Side-chain changes in a nanobody against Protein hir1

The target is Protein hir1 from Mirini, possibly a single domain of it: MKALTVLLCLAGAVATVNTSSLSSVMASPTESEDPELTEQWSQHKDAIMLRLEENDADLKRQYQEQLEKVKSSSGIEKESAQKKADALKLEIQKSELVISRLKNV

The starting nanobody, numbered sequentially along its chain: EVQLVESGGGLVQPGGSLTLSCAASGFTVSDYIMAWYRQAPGKKRELVAGIYRNVPPYYMDSVKGRFTISRDNAKNSVYLQMNSLRAEDTAVYYCAADDLTGQVPEYWGQGTLVTVSS

This is the structural model for those sequences.
Amino acid sequence: MKALTVLLCLAGAVATVNTSSLSSVMASPTESEDPELTEQWSQHKDAIMLRLEENDADLKRQYQEQLEKVKSSSGIEKESAQKKADALKLEIQKSELVISRLKNV
Amino acid sequence: EVQLVESGGGLVQPGGSLTLSCAASGFTVSDYIMAWYRQAPGKKRELVAGIYRNVPPYYMDSVKGRFTISRDNAKNSVYLQMNSLRAEDTAVYYCAADDLTGQVPEYWGQGTLVTVSS
Repeated sequence: MKALTVLLCLAGAVATVNTSSLSSVMASPTESEDPELTEQWSQHKDAIMLRLEENDADLKRQYQEQLEKVKSSSGIEKESAQKKADALKLEIQKSELVISRLKNV
Repeated sequence: EVQLVESGGGLVQPGGSLTLSCAASGFTVSDYIMAWYRQAPGKKRELVAGIYRNVPPYYMDSVKGRFTISRDNAKNSVYLQMNSLRAEDTAVYYCAADDLTGQVPEYWGQGTLVTVSS
């Protein structure tokens, strides 16, 4: 068991990120010997991706609604809509960075 | 140095409740997917619950409605509230974390034993 674990650690040392603690000794056997663990994790990440994309689309809908309000209103109403639009634009930028990171992995 | 430290395991009667805690250091829990796994004697490790940002938490079917995962960003900690415990919930529970780039969670705690026994 330990000899096999050491061989897996040597082969994947860069991929498993050098943490100086418990994870370097114990983590590798579960990955190589338990494909259900990998599949469960992948399914969980797929569900996260779908939810992130749904949220991103909703933010974009809200942003367009506020832009329409900016165009069609004046005074305090216009200022309020512009502030909401600016906040939504920032949230969309954050959302798309996370989504982009996940797609490139 | 990254560490995940679980606590709160113990012996409890069927129908009872326990709260597991996972204190994280070396990273910010709000930036990572945080999860609870469990492994019963002679069984494979299984994903119990997961939490990431504002995404609705994940739960395995057999714990839905009984377990609740939560996160406290100020304490950099994750919790698993376990209610209506059953003998089948007996297992070592592990806190796990990943920045969404791994094929399995990158970081794991030492585990905390939960025994549900009449």

None of these binders has been made or tested, so every structure and binding outcome is a computed prediction.

The Arg53Leu variant shows about the same predicted binding as the starting design, which remains the incumbent. Arg53, in CDR2, rests against the target's Val98. Leucine could plausibly supply a similar nonpolar contact, but the variant cannot be placed reliably on the target, so that is only a guess.

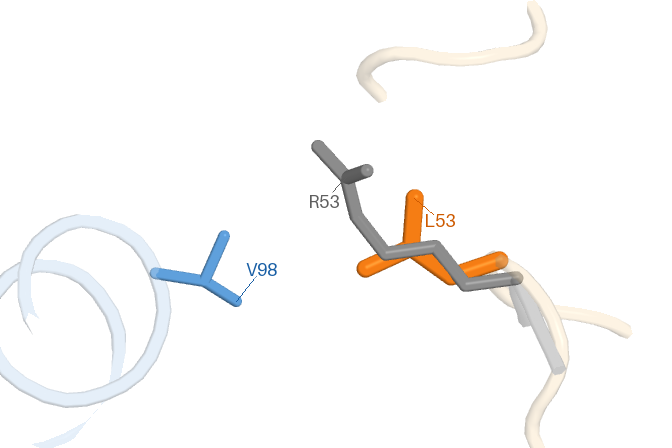
Arg53Leu beside target Val98, with the old side chain in gray, the new one in orange and the target's residues in blue. Here and below, any dashes link polar atoms that lie close in one sampled model; only those that persist from model to model count as bonds in the text.

The binder bearing Gln103Pro is predicted to underperform the incumbent. Gln103, in CDR3, only grazes the target's Thr38 and Trp41, and the variant has no dependable pose. Proline removes a backbone NH and restricts the chain, so the cost may lie in the shape of the loop.

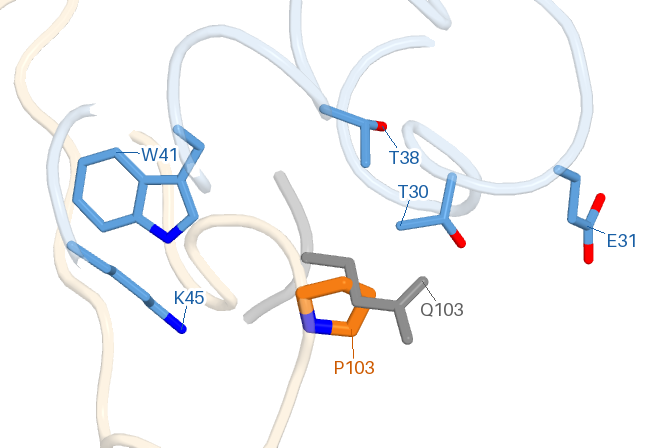
Gln103Pro with target Thr38, Trp41 and Lys45.

Applied to this binder, Gln103Gly is predicted to be detrimental to binding. Glycine removes the side chain that brushes the target's Thr38 and Trp41, and again the modelled arrangement is uncertain. Since both stiffening and loosening this position hurt, glutamine may support a useful CDR3 conformation.

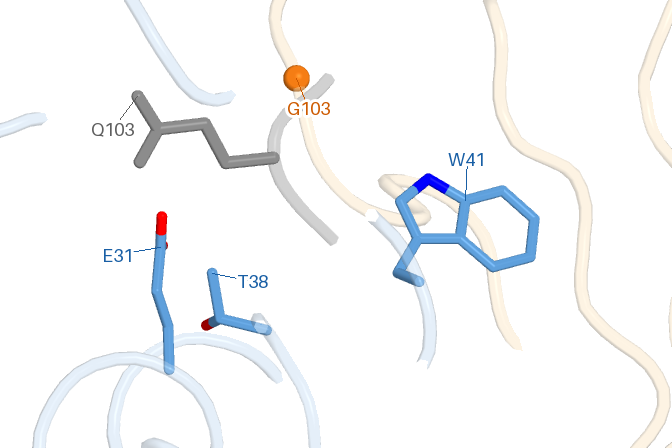
Gln103Gly laid onto the earlier design's pose, with target Glu31, Thr38 and Trp41.

Computed against the incumbent, Pro105Phe comes out negative for binding. Pro105 in CDR3 lies against the target's Trp41. Proline rings sit well on aromatic faces, and phenylalanine may be too bulky to do the same job, though there is no trustworthy pose to confirm it.

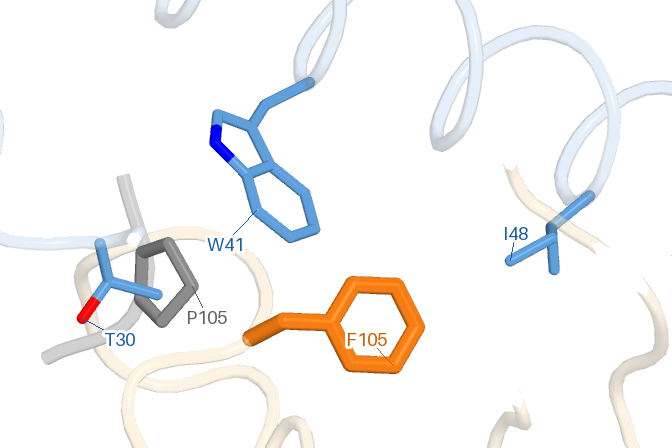
Pro105Phe with target Thr30, Trp41 and Ile48.

The Pro56Arg variant shows better predicted binding and becomes the incumbent. Proline at this CDR2 position simply leans on the target's Arg51. Arginine keeps that contact and forms a salt bridge with target Glu54. The pose shifts, and binder Arg56 and Pro57 both gain backbone hydrogen bonds with Arg51. These gains apparently outweigh the cost of bringing the positively charged arginines close together.

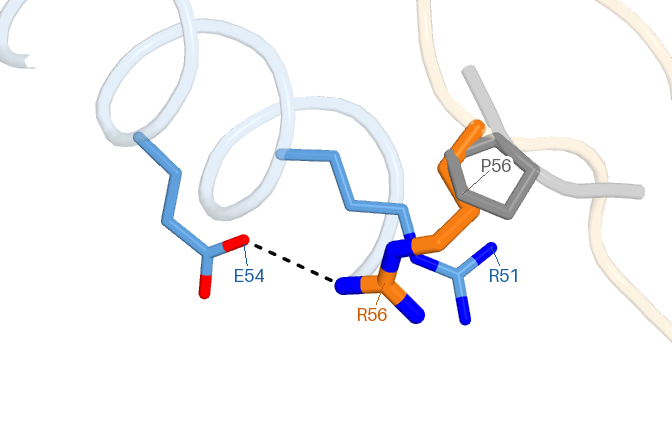
Pro56Arg with target Arg51 and Glu54.

The binder bearing Tyr52Val is expected to fall behind the new incumbent. Tyr52 in CDR2 sits against the target's Ile48, whereas the valine design finds no convincing placement. Valine is hydrophobic too, but it is probably too short to cover the surface that the aromatic ring reaches.

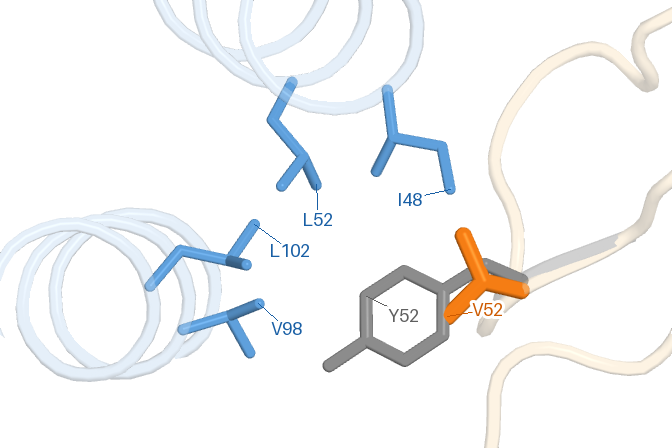
Tyr52Val laid onto the earlier design's pose, with target Ile48, Leu52, Val98 and Leu102.

Tyr58Leu is predicted to be beneficial for binding, and it is carried forward with Arg56. Tyrosine at this CDR2 position contacts the target's His44. Leucine keeps His44 and adds Ala47 and Arg51, which lie on successive turns of the same helix, while binder Leu100 picks up target Arg101. A branched aliphatic side chain seems to fit this helical face better than a flat ring.

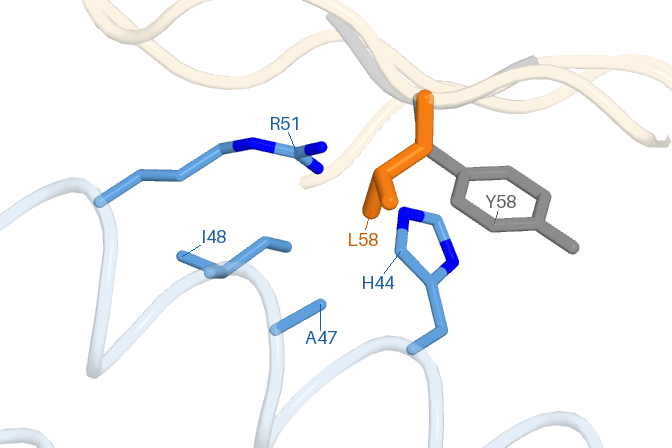
Tyr58Leu with target His44, Ala47, Ile48 and Arg51.

Set against the incumbent, Arg53Asp gives a negative computed outcome. The CDR2 arginine's contact with target Val98 disappears, and aspartate only skims target Leu52. A short, charged side chain is probably a poor substitute for arginine's long hydrocarbon stem beside these nonpolar residues.

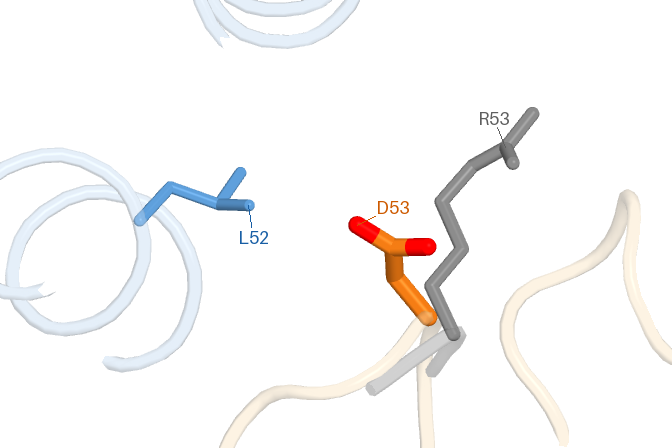
Arg53Asp near target Leu52, with the old binder laid onto the new pose.

The Ile33Gly variant shows improved predicted binding, so Gly33 joins Arg56 and Leu58 in the incumbent. Ile33 in CDR1 touches the target's Trp41, Lys45 and Ile48, while glycine hardly reaches Trp41. Other binder residues fill in: Leu58 now meets Ile48, and Leu100 settles against Trp41 and Lys45, although it gives up its backbone hydrogen bond with Lys45 and its contact with target Arg101. Removing the isoleucine may let the neighboring loops seat better on the helix.

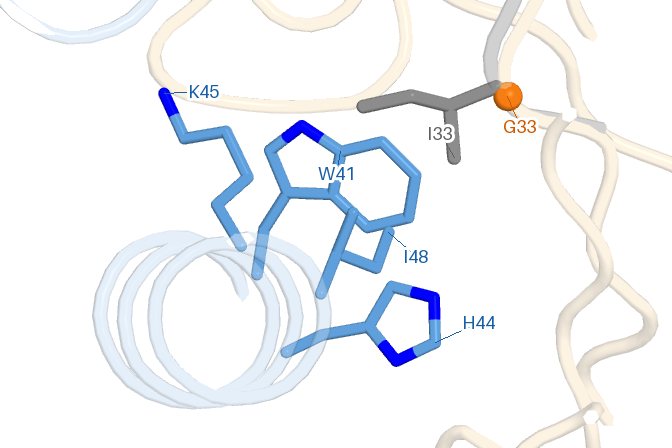
Ile33Gly with target Trp41, His44, Lys45 and Ile48.

The binder bearing Gly102Leu is predicted to underperform the incumbent by a wide margin. Gly102 in CDR3 makes backbone hydrogen bonds with the target's Trp41 and Lys45, and with leucine no reliable pose emerges. Such a close approach of the main chain likely leaves no room for a side chain.

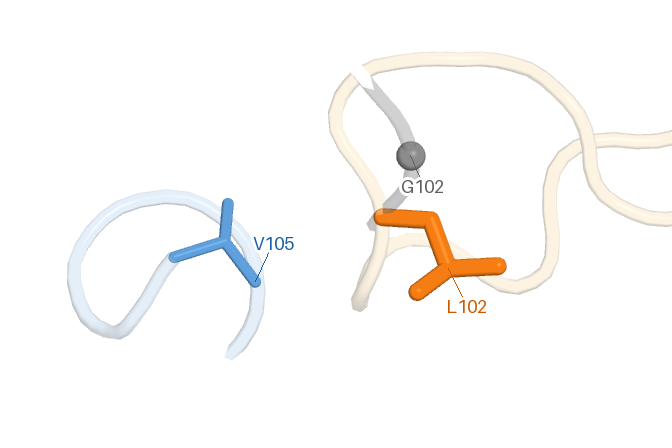
Gly102Leu with target Val105.

Applied to the incumbent, Pro105Trp is predicted to be highly detrimental. Tryptophan keeps proline's contact with target Trp41 and adds His44, but the rest of CDR3 rearranges. Binder Gly102 loses its hydrogen bond with target Lys45, binder Leu100 swaps packing on that lysine for a backbone hydrogen bond, and binder Val104 leaves target Leu37. As with phenylalanine, a large ring seems unable to replace proline's role in shaping the loop.

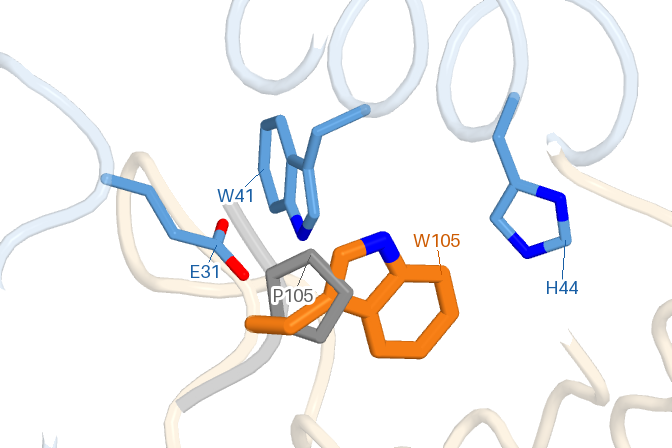
Pro105Trp near target Glu31, Trp41 and His44, with the old binder laid onto the new pose.

Computed against the incumbent, Leu100Gly is strongly negative for binding. This CDR3 leucine spans the target's Trp41, Lys45, Ile48 and Leu102, bridging helical segments that are far apart in sequence. The glycine design cannot be positioned with confidence, and the likeliest explanation is the loss of a central hydrophobic anchor.

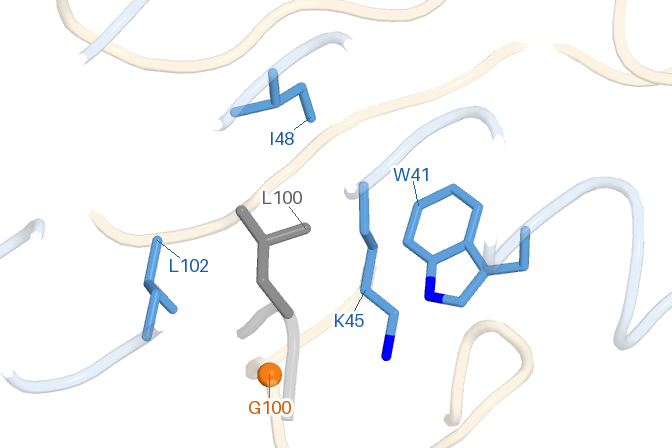
Leu100Gly laid onto the earlier design's pose, with target Trp41, Lys45, Ile48 and Leu102.

The Tyr52Val variant, now built on a binder with Leu58 and Gly33, shows much poorer predicted binding. Here the tyrosine covers both Ile48 and Leu52 of the target, and valine again leaves the pose unresolved. The larger penalty is consistent with the ring having more packing to lose in this background.

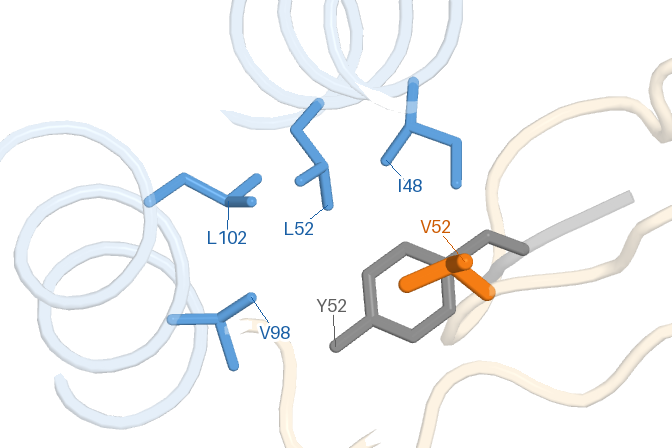
Tyr52Val with target Ile48, Leu52, Val98 and Leu102.

The current binder bearing Arg53Leu is predicted to fall far short of the incumbent. Arginine and leucine both rest on the target's Val98, so the contacts do not explain the drop. The same change is roughly neutral in the starting design, which shows that tolerance in one background need not carry over to another.

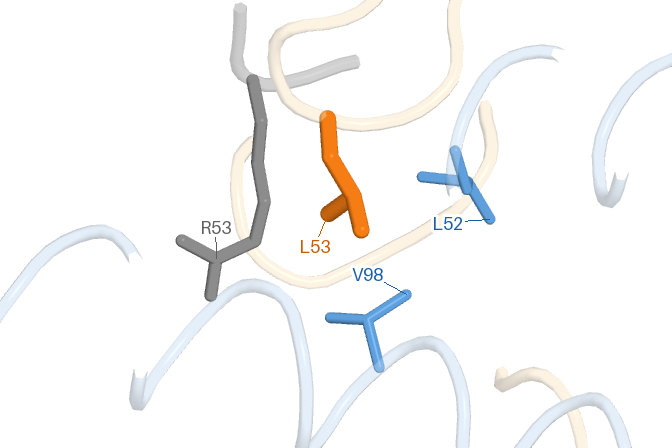
Arg53Leu with target Leu52 and Val98.

Gln103Trp is expected to be very harmful to binding. In the incumbent, this CDR3 glutamine makes only glancing contact with the target's Thr38, Trp41 and Lys45, and the tryptophan design has no well-defined placement. A bulky ring might disturb the adjacent binder Gly102 and its backbone hydrogen bonds.

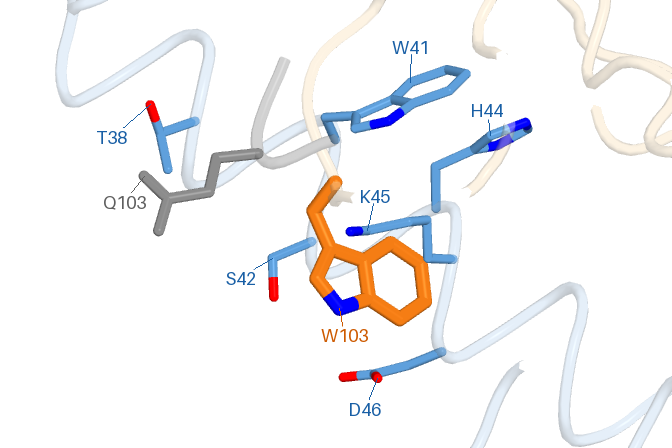
Gln103Trp laid onto the earlier design's pose, with target residues including Thr38, Trp41 and Lys45.

Compared with the incumbent, Asp98Tyr has a sharply negative computed outcome. Asp98 in CDR3 lies against target Trp41. Tyrosine retains that contact and both touches and hydrogen bonds to target His44, while binder Gln103 gains a backbone hydrogen bond with Trp41. However, the pose moves: binder Arg56 and Pro57 lose their backbone hydrogen bonds with target Arg51, and binder Val104 loses target Thr38. The local gains appear to cost more valuable contacts elsewhere.

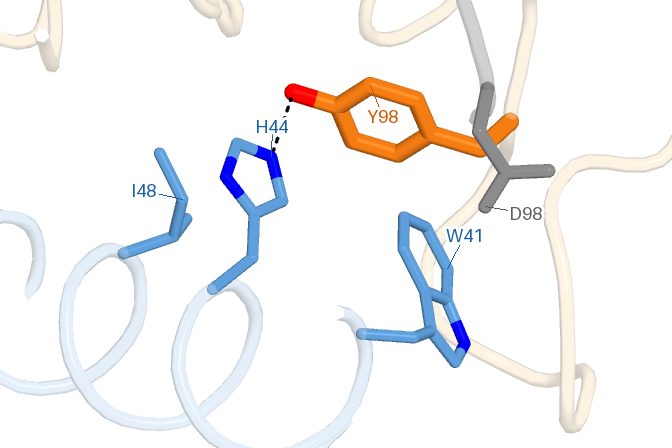
Asp98Tyr with target Trp41, His44 and Ile48.

The Gly33Gln variant shows far poorer predicted binding. Where glycine scarcely meets target Trp41, glutamine reaches from CDR1 to Trp41, His44 and Ile48, and hydrogen bonds to His44. Binder Lys44 gains a contact with target Glu36, but binder Leu58 loses Ile48. Since Leu58 also lacks that contact when position 33 is isoleucine, a side chain here probably obstructs better packing by its neighbors.

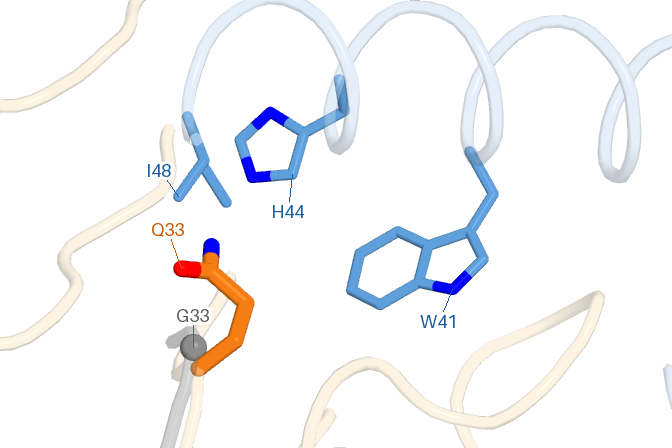
Gly33Gln with target Trp41, His44 and Ile48.

The binder bearing Gln103Phe is predicted to do much worse than the incumbent. Glutamine's light touch on target Thr38, Trp41 and Lys45 gives way to an uncertain pose. Proline, glycine, tryptophan and phenylalanine all lose here, which suggests a structural role for glutamine that its sparse contacts do not reveal.

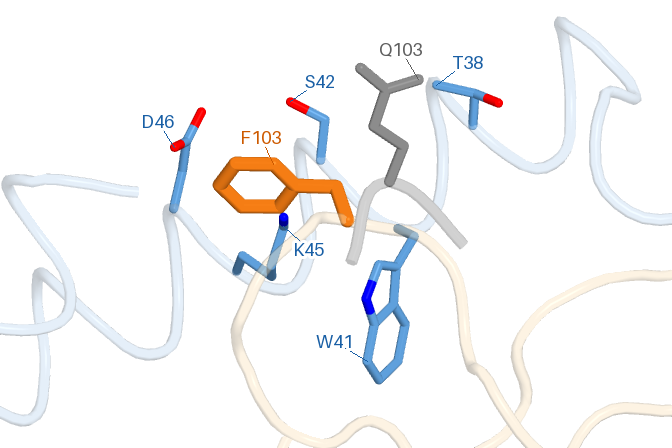
Gln103Phe laid onto the earlier design's pose, with target residues including Thr38, Trp41 and Lys45.

The best design overall carries Ile33Gly, Pro56Arg and Tyr58Leu. Its predicted binding ranks far above that of the start, and its interface is modelled with moderate confidence. Its sequence is: EVQLVESGGGLVQPGGSLTLSCAASGFTVSDYGMAWYRQAPGKKRELVAGIYRNVRPLYMDSVKGRFTISRDNAKNSVYLQMNSLRAEDTAVYYCAADDLTGQVPEYWGQGTLVTVSS

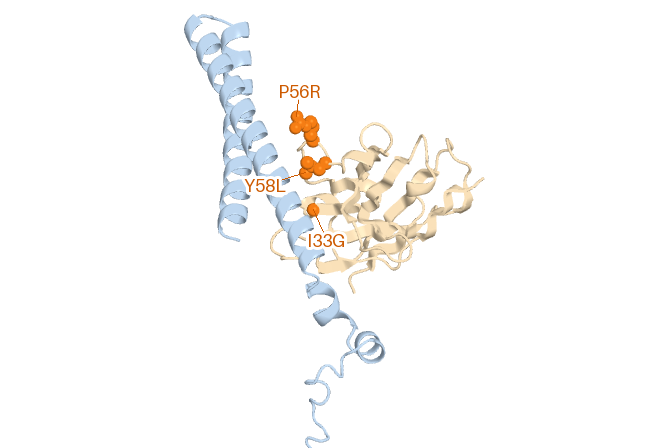
The whole final complex, with the target in pale blue, the binder in pale orange and the side chains that differ from the start as orange spheres.

The predictions favor a binder that covers the target's helical face from Leu37 to Glu54, especially Trp41 and Ile48. In CDR3, that means a hydrophobic Leu100 as the anchor, Gly102 for close backbone hydrogen bonding, and compact Asp98 and Pro105 against Trp41, with Gln103 retained. In CDR2, it means aromatic Tyr52 over target Ile48 and Leu52, Arg53 beside target Val98, aliphatic Leu58 along the helix, and a long, positive Arg56 that reaches target Glu54. In CDR1, glycine is preferred at position 33, apparently to leave room. Framework Tyr37, Leu47 and Trp108 also touch the target in the model, although no design tests them.

The predictions disfavor aromatic rings at binder positions 98, 103 and 105, bulky side chains at 33 and 102, and shorter ones at 52, 53 and 100. They also count against changes that add local contacts while displacing the backbone hydrogen bonds of Gly102, Arg56 or Pro57.